The target was an enoyl-CoA hydratase/isomerase family protein from Alphaproteobacteria.

Target sequence: MADTLRSHGRVGLLIEGAVATVTFDRPEARNAITFEMYRQLGDICDTLEATPGLRAIVFRGKGGAFVAGTDISEFTAFEGGQDGLAYEDKIAATIARVEALPAPTLAVIEGAAMGGGLVITTACDLRIVTPEARFGVPIARTVGNCLSQANVARLVRAFGVGPTKTMLLLSQALDGETAYRLGFASACVSPEALEEEVSRTLDRLCKAAPLTIAACCEMVAKLEPETPDDAQTVARIYASKDFREGVDAFLSKRKPEWSGT

Starting nanobody, numbered sequentially along the chain: QVQLQESGGGLVQAGGSLRLSCAAAGRTSSRLLIGWFRQAPGKEREFVGTMALRTGTAYYADSVKGRFIISRDNAKNTVYLQMNSLKPEDTAVYYCAAWGTSEDDEEDDDYWGQGTQVTVSS

Predicted complex (target, then binder):
Amino acid sequence: MADTLRSHGRVGLLIEGAVATVTFDRPEARNAITFEMYRQLGDICDTLEATPGLRAIVFRGKGGAFVAGTDISEFTAFEGGQDGLAYEDKIAATIARVEALPAPTLAVIEGAAMGGGLVITTACDLRIVTPEARFGVPIARTVGNCLSQANVARLVRAFGVGPTKTMLLLSQALDGETAYRLGFASACVSPEALEEEVSRTLDRLCKAAPLTIAACCEMVAKLEPETPDDAQTVARIYASKDFREGVDAFLSKRKPEWSGT
Amino acid sequence: QVQLQESGGGLVQAGGSLRLSCAAAGRTSSRLLIGWFRQAPGKEREFVGTMALRTGTAYYADSVKGRFIISRDNAKNTVYLQMNSLKPEDTAVYYCAAWGTSEDDEEDDDYWGQGTQVTVSS
């Protein structure tokens, strides 16, 4: 009853000393992200860009998940490829804001980091995961949509081509131990040890030379190649009968029947 | 946990109207779709329509478009199925169900009501 007015979820911000914590706060939906939550994340980026003296920015989810993907009910109003283009442009712009934040970012990942949630983790500088964390982009099995070119590039940089194709083509999730072995995460620790590992990592960041940290992040970011144009592909997929079928099947609680058109 | 209770079924003559209610009890949230399904004797369960609680958007099976209207009352945490221009073919047990809107569909729980009988006489 009381939850209906807060149904769109929240993204919270807490600043304690030199550390900001961004919290995805929709635990009843495993923090599945809404357009309102993306908007709030943008506002938080505005605040963080205007906050002097930050040494670290933490991203985490409330209630044992990071972000379990996009709330699929957001797609019910899409009528064609232009809606898909606008959606992917908005997401890409928000993700770019996270990448450009003025202090090193740390994602703390328990449970699901799926779809747009996974993309957010790849936009952070560092990641700490639990063994049971799940990383995936199940679009080929579920909705029949696609990612922007920029976000595919982020996955390839984070995981390599092979694991990226496994997630995109087979809709298979990677676990936290695998993400650690691939170099995606700097640590993989049990839930019981998680807060200690987060505290140690933040302590190291806060004691480090901040200009050197900023220069390292900038230099790594400058290696990113120019992103090819994706408008034709994105528009085609979001205009497809299969995308409509994926949304319709989800709304009807049935398995989709893909036509390839 | 979400508990669903249907009500409002009964006997109605062809061409008539009936309104079903699906009351959600327990922890409810905007994370859910509330859908209506029906099962006639000897047939498989059939999708009727869905309401996304967060957005208020409704989606209907072709067989009921234009005749059935799904609405909600957020204060009562209730979803309604207004069934108009009823036909004998609409005779079935009607169920409400709830499931998650998350892209990560493997970990969301589904919830089902007990059903309510609708009988449309000629």

Every structure and binding effect described here was predicted by computation, not measured.

Introduced into the starting nanobody, R54K and E103L produced a large loss in predicted binding. The binder's Arg54, in CDR2, had formed salt bridges with the target's Asp71 and Glu74, while Glu103 in CDR3 had hydrogen-bonded to the backbone of the target's Thr70. Lysine keeps arginine's charge without its broad hydrogen-bonding group, and a leucine side chain cannot hydrogen-bond. The variant could not be placed reliably on the target, so neither swap could be singled out. The start remained the parent sequence, the best design so far.

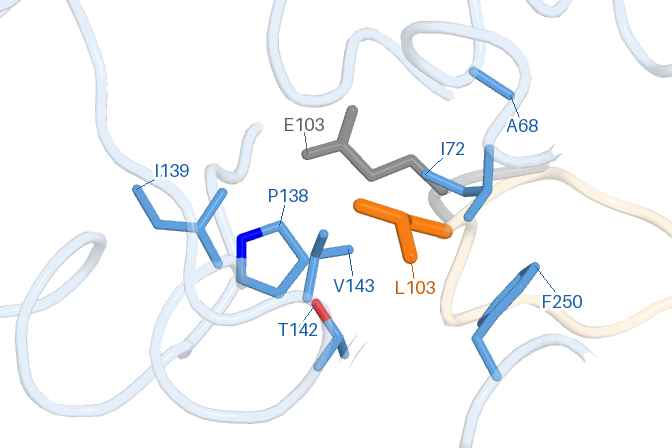
E103L near the target's Ala68, Ile72 and Pro138, with the old side chain gray, the new one orange and target residues blue. Each close-up shows one of several predicted models, with close polar atoms joined by dashes; some don't hold up in repeat predictions, and the text doesn't count them.

In the next step, the calculations placed G100M with E106D, both in CDR3, below the parent sequence. Methionine only grazed the target's Phe250, as glycine had, and the shorter Asp106 kept the salt bridge to the target's Arg134. Elsewhere, the binder's Arg31 moved close to the like-charged Arg30 of the target, and Ser102 lost its hydrogen bond to the target's Ala68. These indirect shifts may explain the loss, and the pair was dropped.

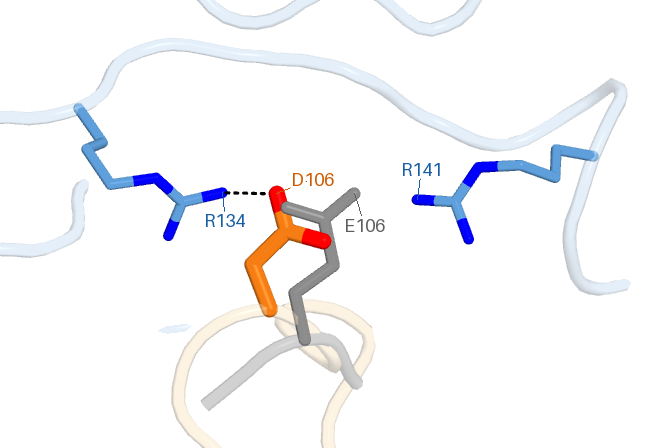
E106D beside the target's Arg134 and Arg141.

Our calculations indicated that R54A disfavored complex formation. Besides making its salt bridges, the arginine had hydrogen-bonded to the target's His8 and Ser73 and rested against Thr34. Alanine hardly reached this patch, and the neighboring CDR1 contacts rearranged. This single swap suggested that the long, charged side chain was worth keeping, even with the target's positive Arg26 nearby.

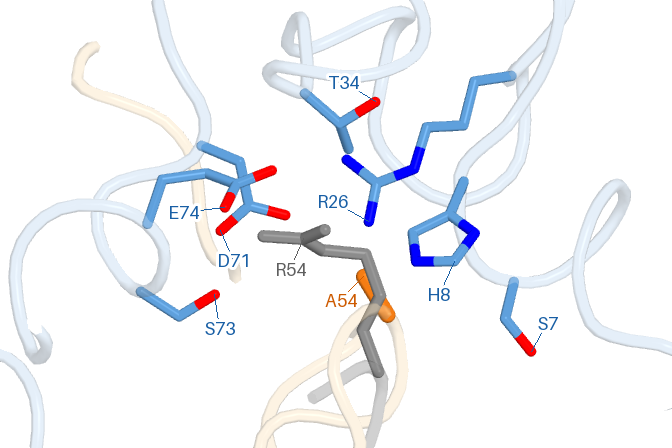
R54A among the target's His8, Asp71, Ser73 and Glu74.

With R54K and G100Y introduced, binding was predicted to weaken sharply. No dependable model of the complex emerged. Lysine may have failed to reproduce arginine's network around the target's Asp71 and Glu74, or tyrosine may have crowded the loop where glycine lay near the target's Phe250. Both designs carrying Lys54 had fared badly, but each had a second swap, and the parent sequence stood.

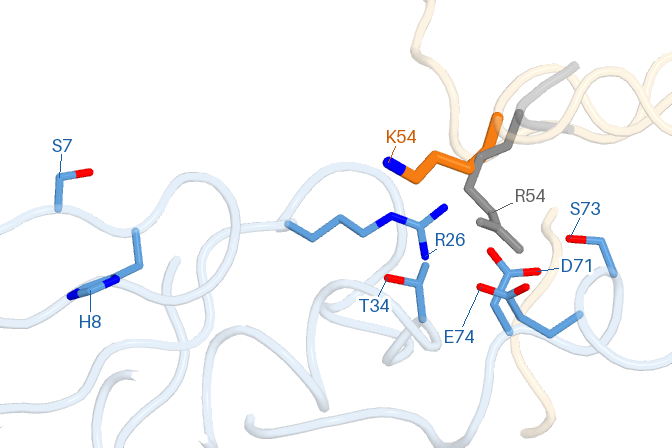
R54K with the target's His8, Asp71 and Glu74.

Introduced into the parent sequence, D104F produced no net change in predicted binding. This CDR3 aspartate had formed salt bridges with the target's Arg30 and Arg134 and a backbone hydrogen bond with Ala68. Phenylalanine gave these up but still lay against the target's Arg30 and Met114. Nonpolar contact plausibly made up for the lost charge pairing, though without a gain the swap was not kept.

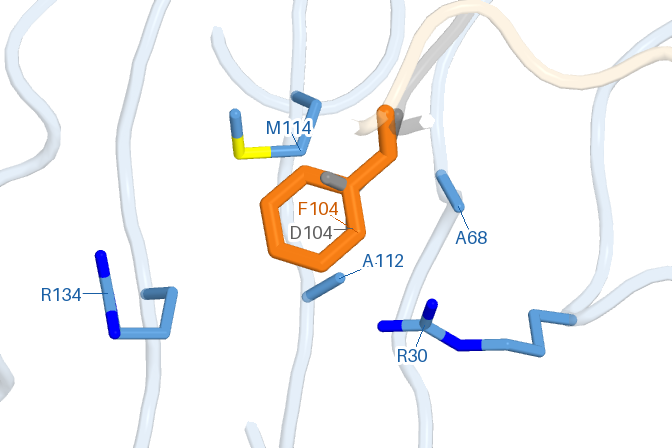
D104F among the target's Arg30, Met114 and Arg134.

Computed scoring placed Y59D with S102N far below the parent sequence. Tyr59 in CDR2 had hydrogen-bonded to the target's Asp248 and leaned on Leu251, and Ser102 in CDR3 had hydrogen-bonded to the target's Arg30 and Ala68. An aspartate at 59 might repel Asp248, and asparagine might be too large for the serine's place. Neither idea could be checked, because the variant's position on the target was uncertain, and both swaps were discarded.

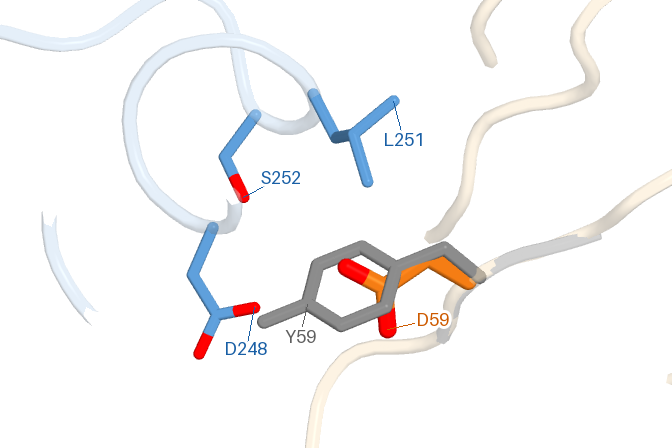
Y59D near the target's Asp248, Leu251 and Ser252, with the variant laid onto the earlier design's pose.

The calculations indicated that D104A with E107R disfavored the complex. Both original CDR3 residues had paired with the target's Arg30 and Arg134. Alanine kept some contact with the target's Ala68 and Met114, but Arg107 set a positive charge beside Arg134, and the binder's Asp105 and Glu106 lost their salt bridges too. Stripping this much negative charge from a loop facing arginines was the likely cost, and the parent sequence was retained.

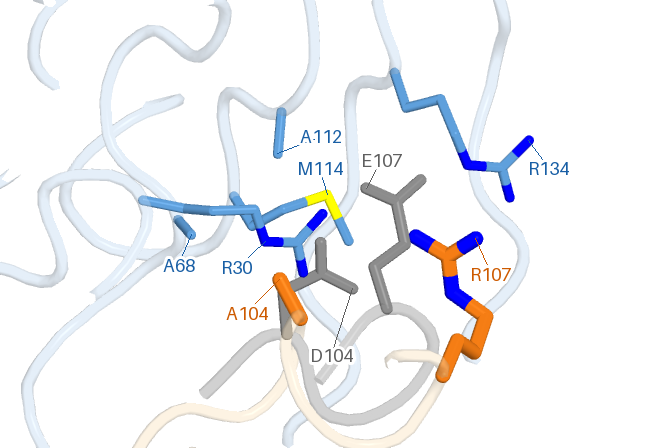
D104A and E107R with the target's Arg30, Met114 and Arg134.

When R31N and E107Y were introduced, binding was predicted to improve. Asn31 in CDR1 preserved the arginine's hydrogen bond to the backbone of the target's Glu28 and its contact with Ala29, while removing a positive charge near an arginine-rich surface. Tyr107 gave up its predecessor's salt bridges but stayed against the target's Arg134, a reasonable partner for an aromatic ring. Either swap could have supplied the gain, and both entered the parent sequence.

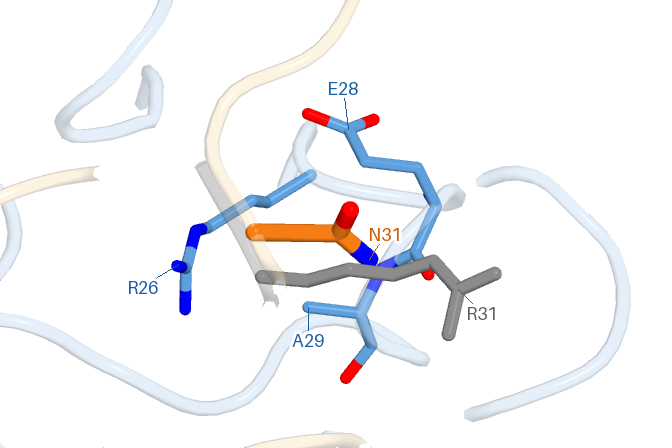
R31N beside the target's Arg26, Glu28 and Ala29.

Introduced into this new parent sequence, D105R left predicted binding about the same. The CDR3 aspartate had formed a salt bridge with the target's Arg141 and touched Thr142, whereas arginine lay against the target's Phe250. That even a charge reversal was tolerated suggested that this salt bridge was dispensable. Asp105 stayed.

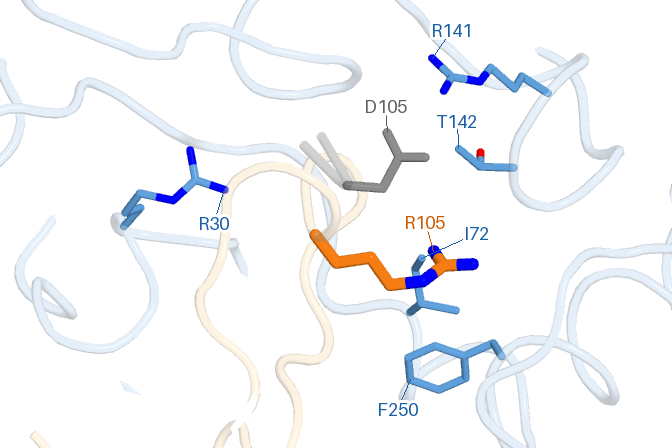
D105R with the target's Arg141, Thr142 and Phe250.

Scoring of the modelled complex put R54N with E106Y far below the parent sequence. Asn54 only skimmed the patch where arginine had paired with the target's Asp71 and Glu74. Tyr106 traded a salt bridge, by then with the target's Arg141, for packing against that residue, Pro138 and Thr142. The result agreed with a need for arginine at 54, although the tyrosine may have contributed, and neither swap was kept.

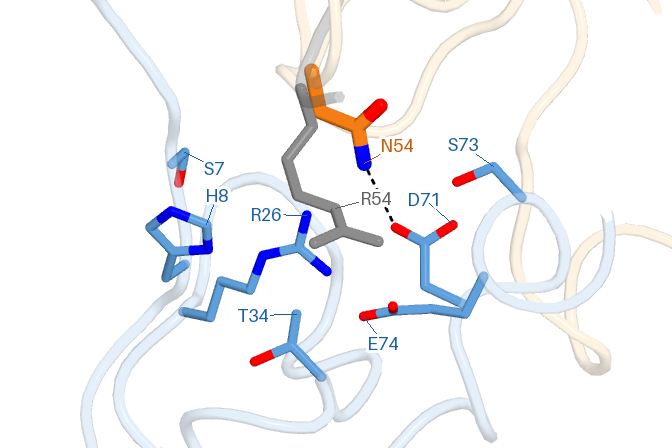
R54N among the target's His8, Asp71, Ser73 and Glu74.

Our calculations indicated that R27K with S30T, both in CDR1, was neutral toward complex formation. The binder's Arg27 had only brushed the target's Glu28, and lysine made no lasting contact. Thr30 touched the target's Ser7, as serine had, and hydrogen-bonded to its backbone. These conservative changes apparently mattered little, and the parent sequence was unchanged.

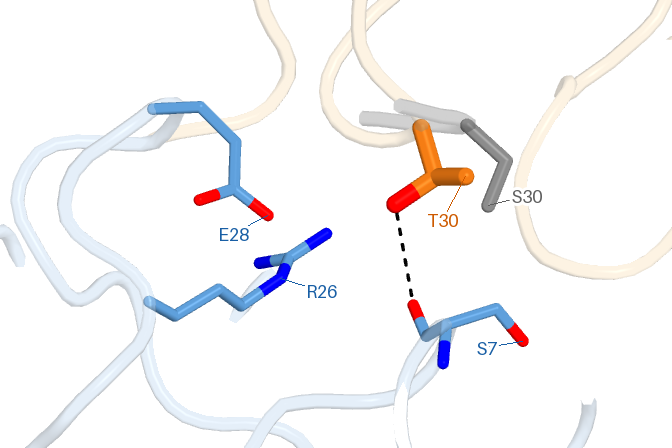
S30T near the target's Ser7, Arg26 and Glu28.

With A52L in the binder, the prediction was for stronger binding. Alanine at this CDR2 position had scarcely reached the target's Ser73, while the longer leucine settled against it. Filling that gap probably outweighed the hydrogen bond lost between the binder's Thr50 and the target's Leu251. Here the gain belonged to a single swap, which was carried forward.

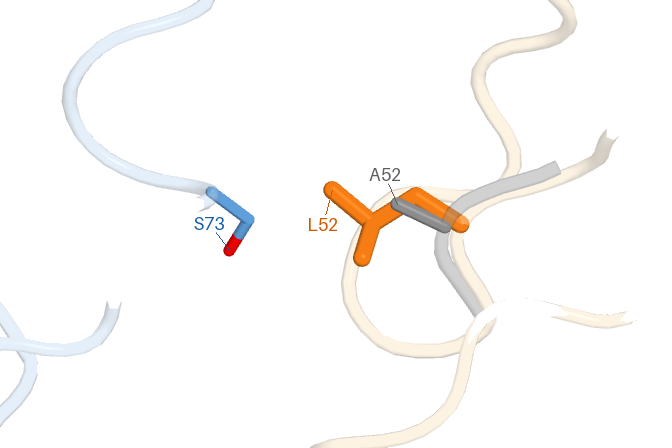
A52L beside the target's Ser73.

Introduced into the updated parent sequence, D104Q and Y107F produced a large predicted loss in binding. Gln104 stayed against the target's Arg30 but formed no salt bridge with it or Arg134. Phe107, lacking tyrosine's hydroxyl, left the target's Arg134 for Met114 and Pro138. The binder's Ser102 and Asp105 also lost polar contacts. Since D104F had been tolerated earlier, the missing charge alone seemed an incomplete explanation, and disturbing both positions may have unsettled the loop. The pair was rejected.

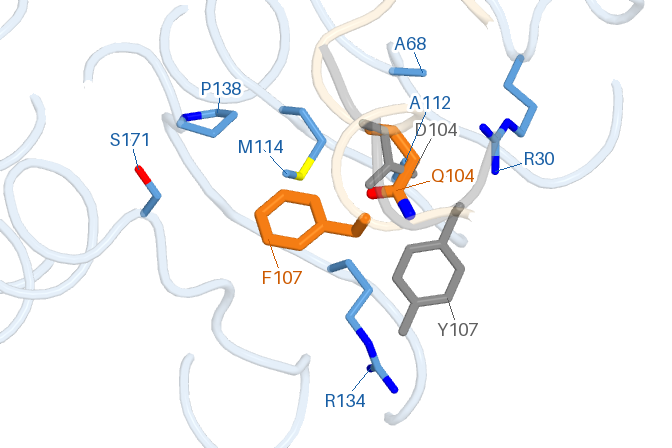
D104Q and Y107F among the target's Arg30, Met114, Arg134 and Pro138.

The calculations placed D105P level with the parent sequence. Proline lost the salt bridge to the target's Arg141 but kept the contact with Thr142. Together with D105R, this suggested that position 105 accepted very different side chains. With nothing gained, aspartate remained.

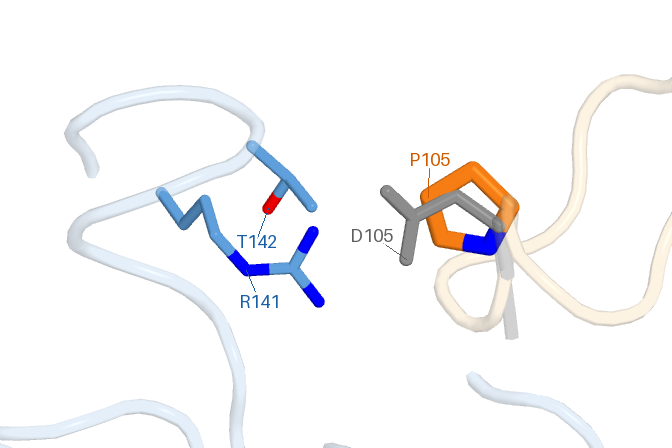
D105P next to the target's Arg141 and Thr142.

Our calculations indicated that S29V with I34V, both in CDR1, favored complex formation. Ser29 had touched the target's Glu28, Ile34 had made no persistent contact, and neither valine made one. The binder's Ser30 let go of the target's Ser7, while Ser102 and Asp104 gained contacts with the target's Ala68. The contacts did not clearly explain the gain, which may have come from a change in how the loops sat. Both swaps joined the parent sequence.

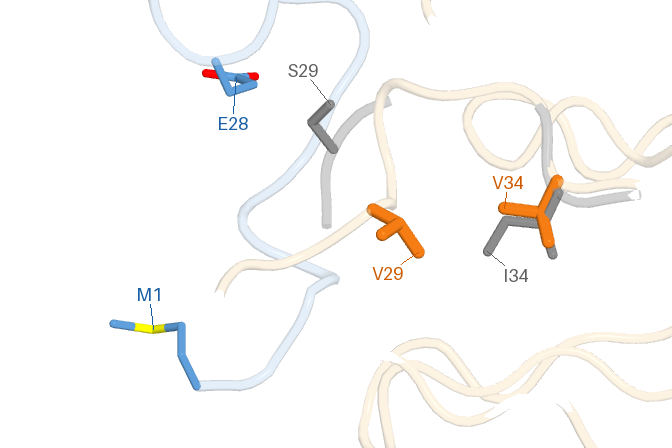
S29V and I34V, shown with the target's Met1 and Glu28.

When L33D and Y107P were introduced, binding was expected to weaken. Leu33 in CDR1 had rested on the target's nonpolar Phe250 and Leu251. In the variant the whole binder sat differently, with Asp33 forming a salt bridge to the target's Arg30 and Pro107 far from its former partner, Arg134. Losing the hydrophobic contact, constraining CDR3 with proline, or both could have caused the shift, and the swaps were set aside.

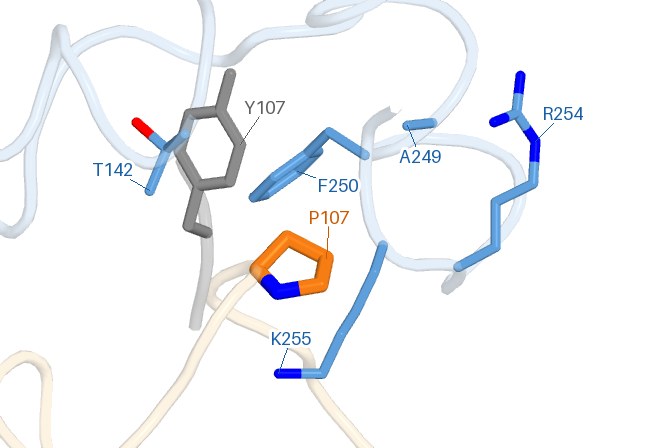
Y107P with the target's Thr142, Phe250 and Arg254, the old binder laid onto the new pose.

The best design overall carried S29V, R31N, I34V, A52L and E107Y. Its predicted binding was far better than that of the start, and its interface was modelled with confidence.

Final sequence: QVQLQESGGGLVQAGGSLRLSCAAAGRTVSNLLVGWFRQAPGKEREFVGTMLLRTGTAYYADSVKGRFIISRDNAKNTVYLQMNSLKPEDTAVYYCAAWGTSEDDEYDDDYWGQGTQVTVSS

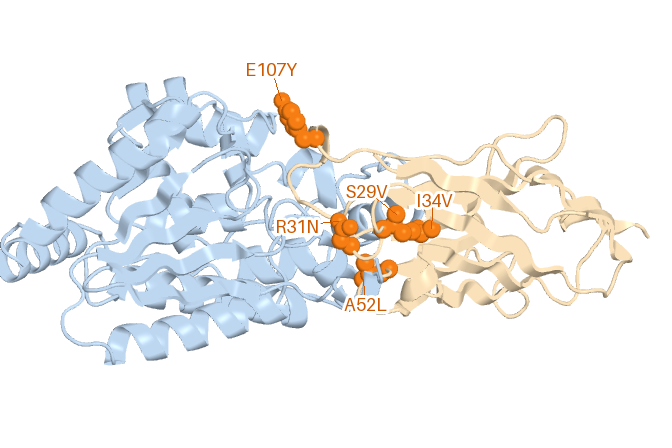
The whole final complex, with the target pale blue, the binder pale orange and the side chains that differ from the start as orange spheres.

Taken together, the predictions favored a binder with arginine at 54, reaching the target's Asp71, Glu74, His8 and Ser73, and leucine at 52, filling the space beside Ser73. Every design that replaced Arg54 fared worse, although only alanine was tested alone. The models also kept the binder's Leu33, Phe47 and Tyr59 against the target's stretch from Phe250 to Ser252, which suggested a preference for nonpolar or aromatic side chains there.

In CDR3, the favored design hydrogen-bonded through Thr101, Ser102 and Glu103 to the target's Arg30 and its segment from Ala68 to Ile72. Acidic residues at 104, 106, 108 and 110 met the target's Arg30, Arg134, Arg141 and Lys253. Not every salt bridge appeared necessary, since 104 tolerated phenylalanine and 105 tolerated arginine or proline. Tyrosine at 107 with asparagine at 31 was favored as a pair, as were the valines at 29 and 34.

The predictions argued most clearly against replacing Arg54. On the weaker evidence of paired swaps, they also argued against bulky residues at 100, aspartate at 33 or 59, a positive charge at 107 facing the target's Arg134, and altering 104 and 107 together.